Mutating a minibinder against a translational machinery protein from Alphaproteobacteria

Target sequence: MSAPHAAVWLNADEAHIYRFGAGEVEKRDVKANGDIRDDRAYFEAILAELTEVEGWMIAGPTGPLKDFEKYVRVGHAEQLGKKLVGVEAMDHPRDGELLRHARRRLAF

Starting binder, the first baseline: SEEEIFERLYKEVGEIFGDNKEILYKIFKEFREKYPDVDPEEVADLFAEAAAQMAAKSKDGKFSFENFTEEDYKELIKILEKLAEKAKKRKQ

Folding the sequences together gives this model.
Amino acid sequence: MSAPHAAVWLNADEAHIYRFGAGEVEKRDVKANGDIRDDRAYFEAILAELTEVEGWMIAGPTGPLKDFEKYVRVGHAEQLGKKLVGVEAMDHPRDGELLRHARRRLAF
Amino acid sequence: SEEEIFERLYKEVGEIFGDNKEILYKIFKEFREKYPDVDPEEVADLFAEAAAQMAAKSKDGKFSFENFTEEDYKELIKILEKLAEKAKKRKQ
């Protein structure tokens, strides 16, 4: 059983991914490769952590946030894109702050 | 009443903590006894953050009340105490 909800905070260098629900929380981190000339590998590594999500949100500084949102909605619209219910500009939140935001957006 | 506050907390964070309502209640009671001045609405924020920190500290990146040990209980309480102290400083 995979946790059905996710919240992702990202900037250009790293992403903090929380999977939650069904009585558990899981945290994963994805870091951009230091030798990356193409954001695609970084974004795909993030998306690989979001398999079978039922609803999710992203947060982060405006630039990286918009880039990632566009990547998802252009290339992944049918699967993860339609389940993306929140996009929030946010400077480095505390762990629980992000999770509470996500819970409220995804609840009911 | 404290029971009413707990029921609201459970509605706010129960999806995170799942069906282990008794364990959550025990933690809630201990926290409320030590920090009665923390706003009940803020309690949900602190509990959610503590769950996230437990997950971040674990070897497999996961936290749940499944197979919850006494060491997990102590660590969760310790995290909650630290978060409560930070919350009090923000109000001063």

All structures and binding changes here come from a computational model that evaluates predicted interfaces, not from measurement.

1. Is G61R likely to hurt the interaction with the target? No, predicted binding stays about the same, and the baseline stands. The binder's Gly61 lies in a loop and forms a backbone hydrogen bond with target Lys27. Arginine keeps that bond and adds a salt bridge to target Asp29, but also lays its positive charge against Lys27, so attraction and repulsion may cancel.

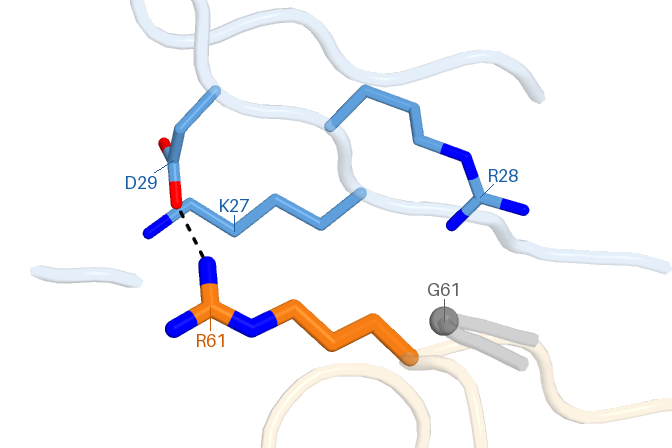
G61R is shown with target Lys27, Arg28 and Asp29, with the old side chain in gray, the new one in orange and target residues in blue. These views use one predicted model apiece and draw its polar contacts as dashes; a bond that most other predictions lack is treated as absent in the text.

2. If we make I16V, do we lose affinity? Yes, predicted affinity falls, so Ile16 stays. From the binder's first helix, it rests against target Val25 and Leu99 and shares a backbone hydrogen bond with target Glu24. Valine is one carbon smaller and may fill this hydrophobic patch less well, though the candidate cannot be placed reliably enough to check.

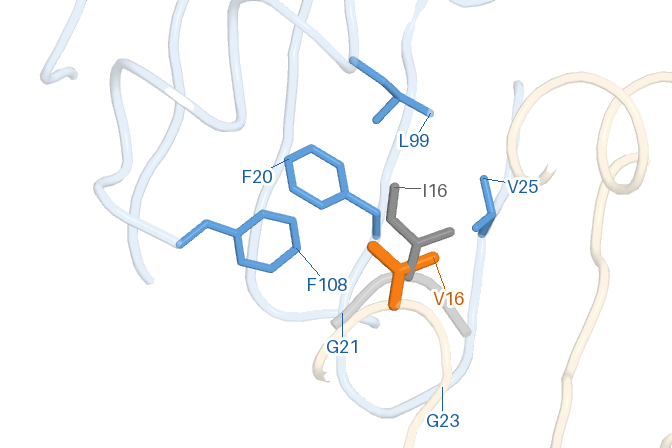
I16V is shown with target Phe20, Val25 and Leu99.

3. What happens to binding when the binder carries A52E? It is predicted to deteriorate, and the mutation is set aside. Ala52, in the binder's third helix, touches target Tyr18 and Asp95. No dependable arrangement emerges for glutamate, but a longer, negatively charged side chain would plausibly be repelled by that aspartate and costly to bury.

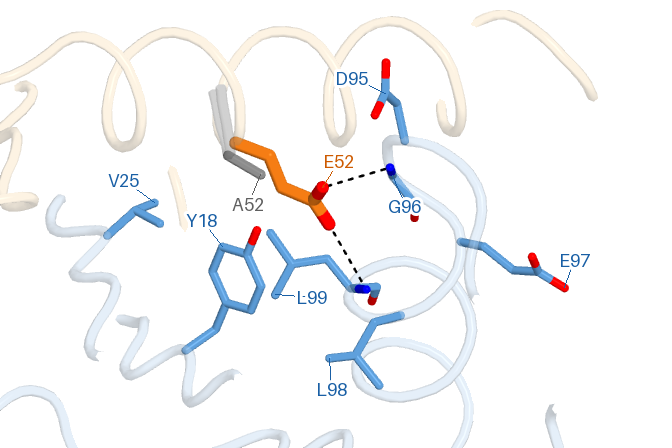
A52E is shown with target Tyr18, Asp95 and Leu99.

4. In which direction does F65Q push binding? Sharply downward in the prediction, so Phe65 remains. This binder loop residue only grazes target Gly23, and the mutant complex is uncertain, so the contacts do not explain the large loss. The aromatic ring may support the binder's own structure in a way polar glutamine cannot.

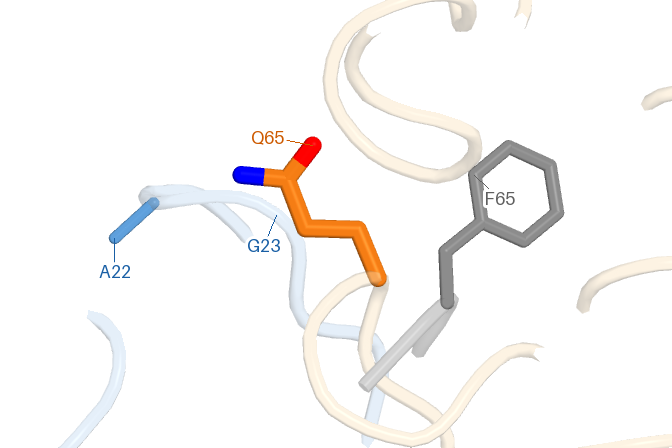
F65Q is shown with target Ala22 and Gly23.

5. Would dropping I16L from the panel mean missing a better binder? No, it is expected to bind about the same, and the baseline is unchanged. Leucine still touches target Val25, trades target Leu99 for Phe20, and loses the backbone bond to target Glu24. Together with I16V, this suggests that hydrophobic bulk matters more here than exact branching.

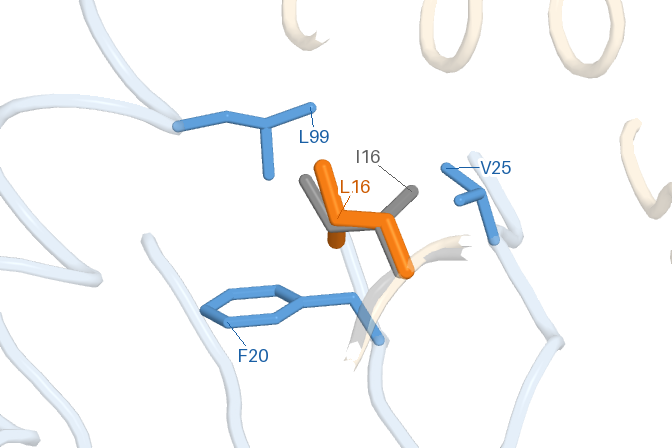
I16L is shown with target Phe20, Val25 and Leu99.

6. Would you expect E15W+D45L+A51R to loosen the binder's hold? Yes, the modelled hold loosens, and none is kept. In the baseline, first-helix Glu15 hydrogen-bonds to target His5 and the backbone of Gly23. In the binder's third helix, Asp45 forms a salt bridge with target Arg100, while Ala51 just brushes target Val25. Replacing both acids with hydrophobic residues may sacrifice useful polar contacts, but the new geometry is unreliable and no single mutation can be blamed.

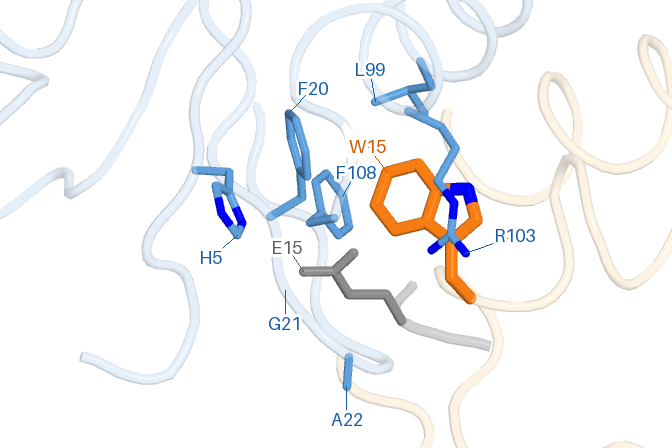
E15W is shown with target His5, Gly21 and Arg103.

7. Is E15Y+I16M+A55Q likely to hurt the interaction? Yes, the predicted damage is large, and the baseline stands. Tyrosine removes the binder's acid beside target His5. Flexible methionine and polar glutamine replace the binder's Ile16 and third-helix Ala55, which both touch target Val25. Disturbing that hydrophobic contact from two sides could be costly, but the model finds no trustworthy placement and the three effects cannot be separated.

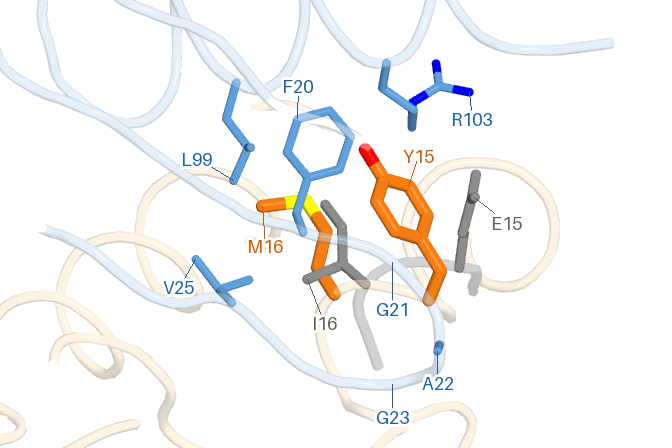
E15Y+I16M is shown with target Gly23, Val25, Leu99 and Arg103, with the candidate overlaid on the earlier design's pose.

8. If we make A52V, do we lose affinity? No, predicted affinity rises greatly, and this becomes the baseline. Valine touches target Tyr18 and Asp95 as alanine does, and its two extra methyl groups probably fill the space more snugly, without the charge of A52E. Elsewhere, binder Ile16 gains contact with target Phe20, and the salt bridge to target Arg103 passes from binder Glu12 to Glu15.

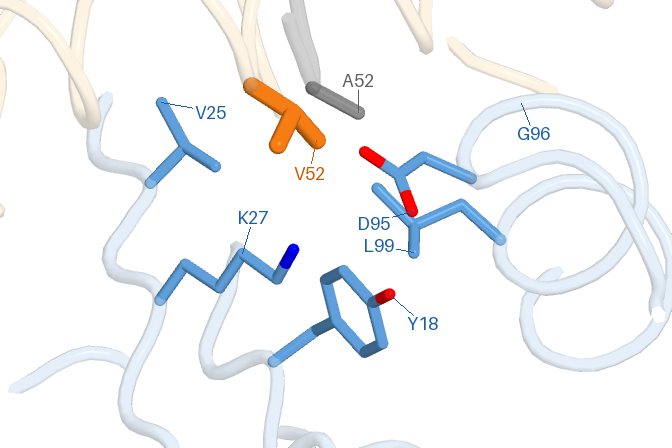
A52V is shown with target Tyr18, Val25, Lys27 and Asp95.

9. What happens to binding when the binder carries V13I? It is predicted to stay about level, so Val13 is retained. This first-helix valine has no consistent contact with the target, whereas the larger isoleucine reaches target Arg100. An added contact does not necessarily bring a gain.

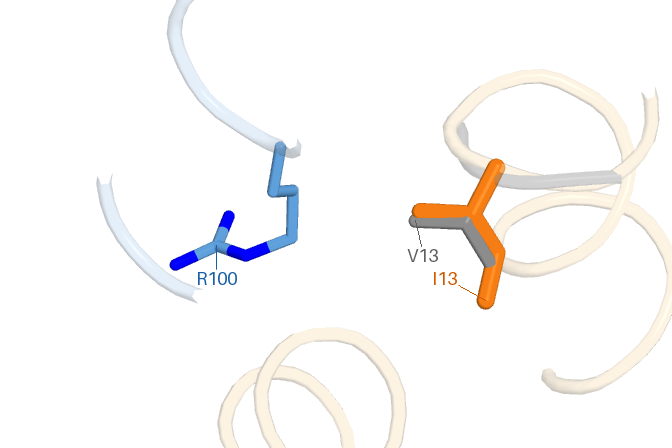
V13I is shown with target Arg100.

10. In which direction does K11F push binding? Hardly anywhere in the prediction, and the baseline stays put. Lys11, in the binder's first helix, only skims target Arg103. Phe11 makes a hydrogen bond to that arginine through the backbone, while binder Glu15 stops resting against it. The ring itself finds no steady partner, which may explain why it adds little.

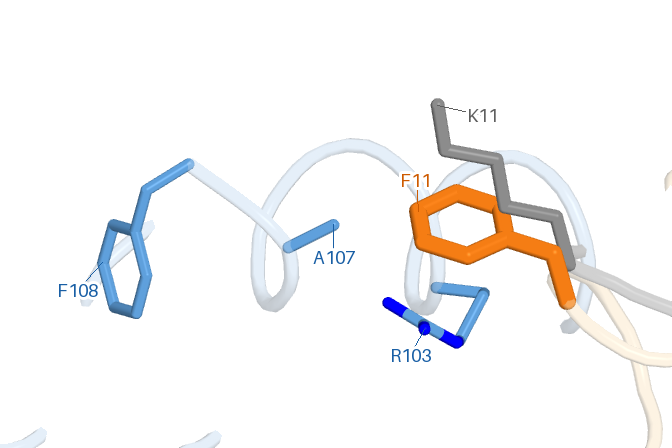
K11F is shown with target Arg103, Ala107 and Phe108.

11. Would dropping E15D+I16L+A48L from the panel mean missing a better binder? Yes, it is predicted to bind better, and all three enter the baseline. The shorter Asp15 keeps the salt bridge to target Arg103 but gives up target His5, and Leu16 shifts from target Phe20 to Gly23 and Glu24. In the binder's third helix, Ala48 touches only target Leu99, while Leu48 also reaches Arg100 and Arg103, whose long carbon stems can suit a hydrophobic neighbor. Binder Glu12, Glu41 and Ala44 gain contacts with Arg100 too. Although I16L alone was neutral on an earlier baseline, credit here belongs to the group.

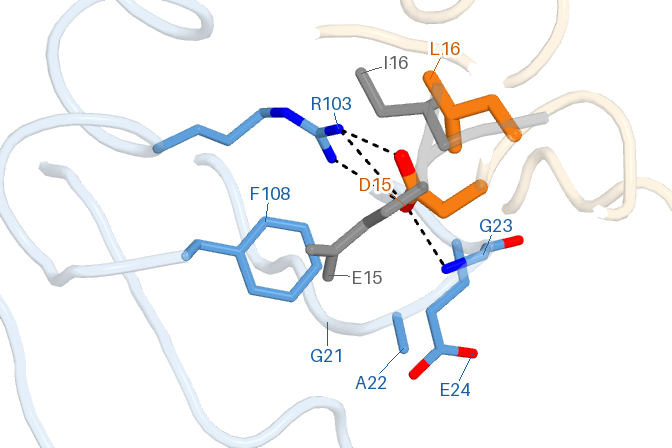
E15D+I16L is shown with target Gly23, Glu24 and Arg103, with the earlier binder overlaid on the candidate's pose.

12. Would you expect D45N to loosen the binder's hold? No, the modelled hold tightens, and Asn45 joins the baseline. Binder Asp45 forms a salt bridge with target Arg100 but also sits against negatively charged target Glu97. Neutral asparagine still touches Glu97 and hydrogen-bonds to Arg100, probably removing repulsion while preserving a polar link. Meanwhile, binder Glu41 picks up a salt bridge to that arginine.

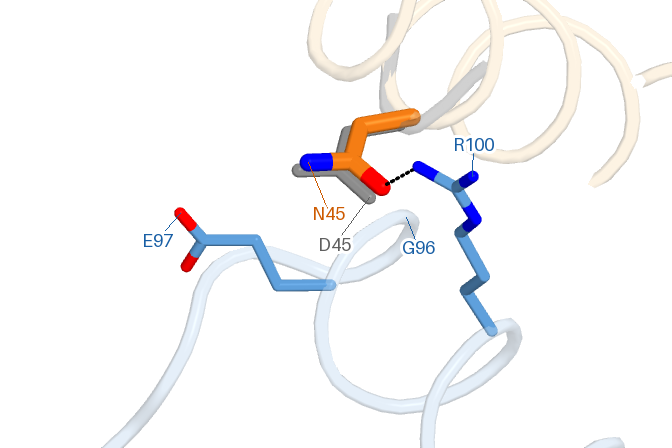
D45N is shown with target Gly96, Glu97 and Arg100.

13. Is F63Y likely to hurt the interaction? No, computed binding is about the same, and Phe63 stays. This binder strand residue pairs with target Val25 through backbone hydrogen bonding, and so does tyrosine. The added hydroxyl finds no partner on the target, consistent with a contact that depends on the main chain.

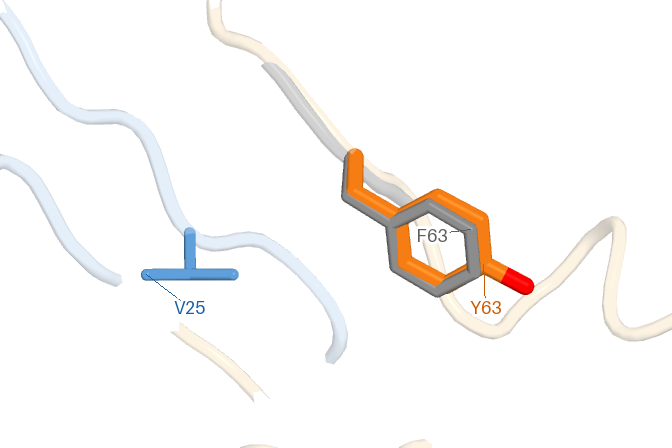
F63Y is shown with target Val25.

14. If we make F68M, do we lose affinity? Yes, predicted affinity falls, so Phe68 is kept. Neither side chain at this binder loop position touches the target consistently. Yet binder Asp15 and Leu16 lose their backbone bonds to target Gly23, and binder Ala56 leaves target Lys27, even as Leu16 and Leu48 gain other contacts. The effect seems indirect, perhaps through the binder's internal packing.

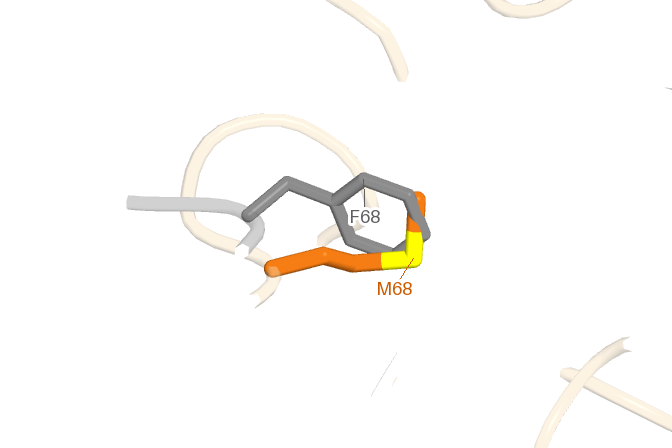
F68M is shown with no target residue near enough to draw.

15. What happens to binding when the binder carries A44W+N45Y+E49L? It is predicted to deteriorate severely, and all three third-helix mutations are discarded. Trp44 loses alanine's contact with target Arg100, and Tyr45 touches that arginine without asparagine's hydrogen bond. Leu49 trades a salt bridge to target Arg94 for contact with target Asp95, Gly96 and Leu99. Binder Glu12 also loses its links to target Arg100 and Arg103. Together, the changes appear to dismantle the polar network around the arginines.

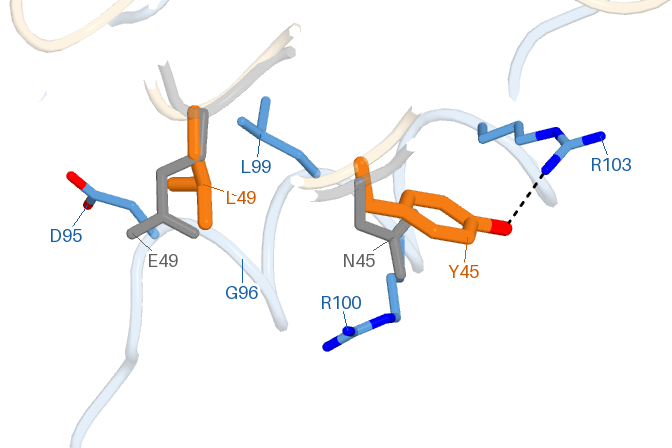
N45Y+E49L is shown with target Asp95, Leu99 and Arg100, with the earlier binder overlaid on the candidate's pose.

16. In which direction does I5F+E41D+E49L push binding? Downward, according to the model, so the baseline holds. Position 5, in the binder's first helix, has no lasting target contact before or after. In the third helix, Asp41 pairs with target Arg103 and Arg104 instead of Arg100, which binder Glu12 also leaves. Leu49 again forfeits the salt bridge to target Arg94. Losing these pairings may outweigh the new ones, but E49L is never tested alone.

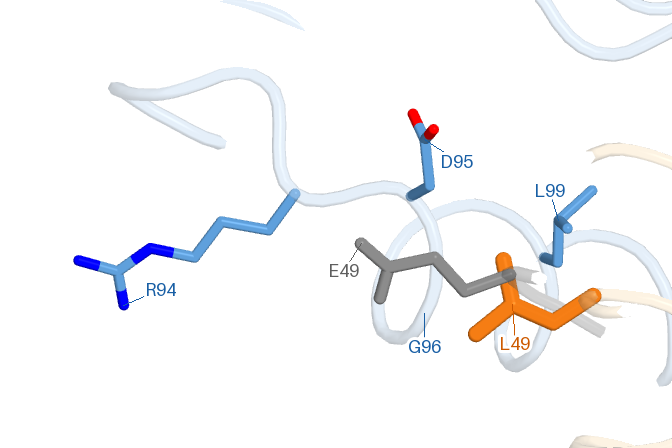
E49L is shown with target Arg94, Asp95, Gly96 and Leu99.

The best design is candidate 12, which carries E15D+I16L+D45N+A48L+A52V. Its interface is modelled with confidence, and it is predicted to bind far better than the starting binder.

Final sequence: SEEEIFERLYKEVGDLFGDNKEILYKIFKEFREKYPDVDPEEVANLFLEAAVQMAAKSKDGKFSFENFTEEDYKELIKILEKLAEKAKKRKQ

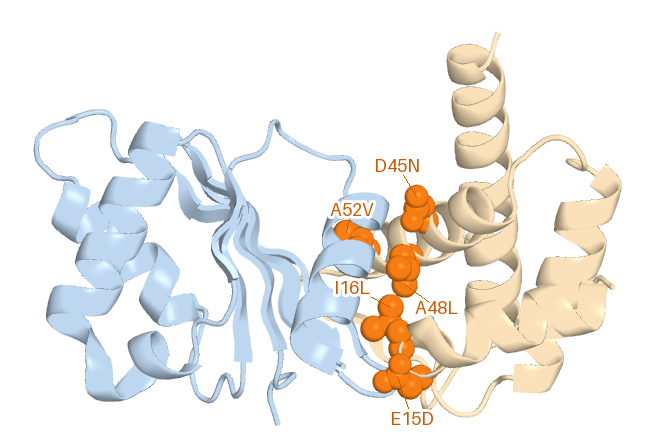
The whole final complex is shown with the target in pale blue, the binder in pale orange and the side chains that differ from the start as orange spheres.

The predictions favor a binder whose third helix fits closely against the target. Binder position 52 gives the clearest gain, preferring compact, hydrophobic valine beside target Tyr18 and Asp95. Position 45 does best with neutral, polar asparagine between target Glu97 and Arg100. Leucine at 48, against target Leu99 and Arg100, is supported only as part of a group, and position 16 seems to need a hydrophobic residue the size of leucine or isoleucine.

Around these, the favored design uses acids at binder positions 12, 15, 41, 42 and 49 to meet target Arg94, Arg100, Arg103 and Arg104. Binder positions 15, 16, 61, 63 and 65 form backbone bonds along target Gly23, Val25 and Lys27, and the new side chains tried at 61 and 63 bring no predicted gain. The predictions argue against an acid at 52, a smaller residue at 16, and combinations that swap the arginines' polar partners for hydrophobic or aromatic ones. They also favor keeping the binder's Phe65 and Phe68, even though these touch the target little or not at all.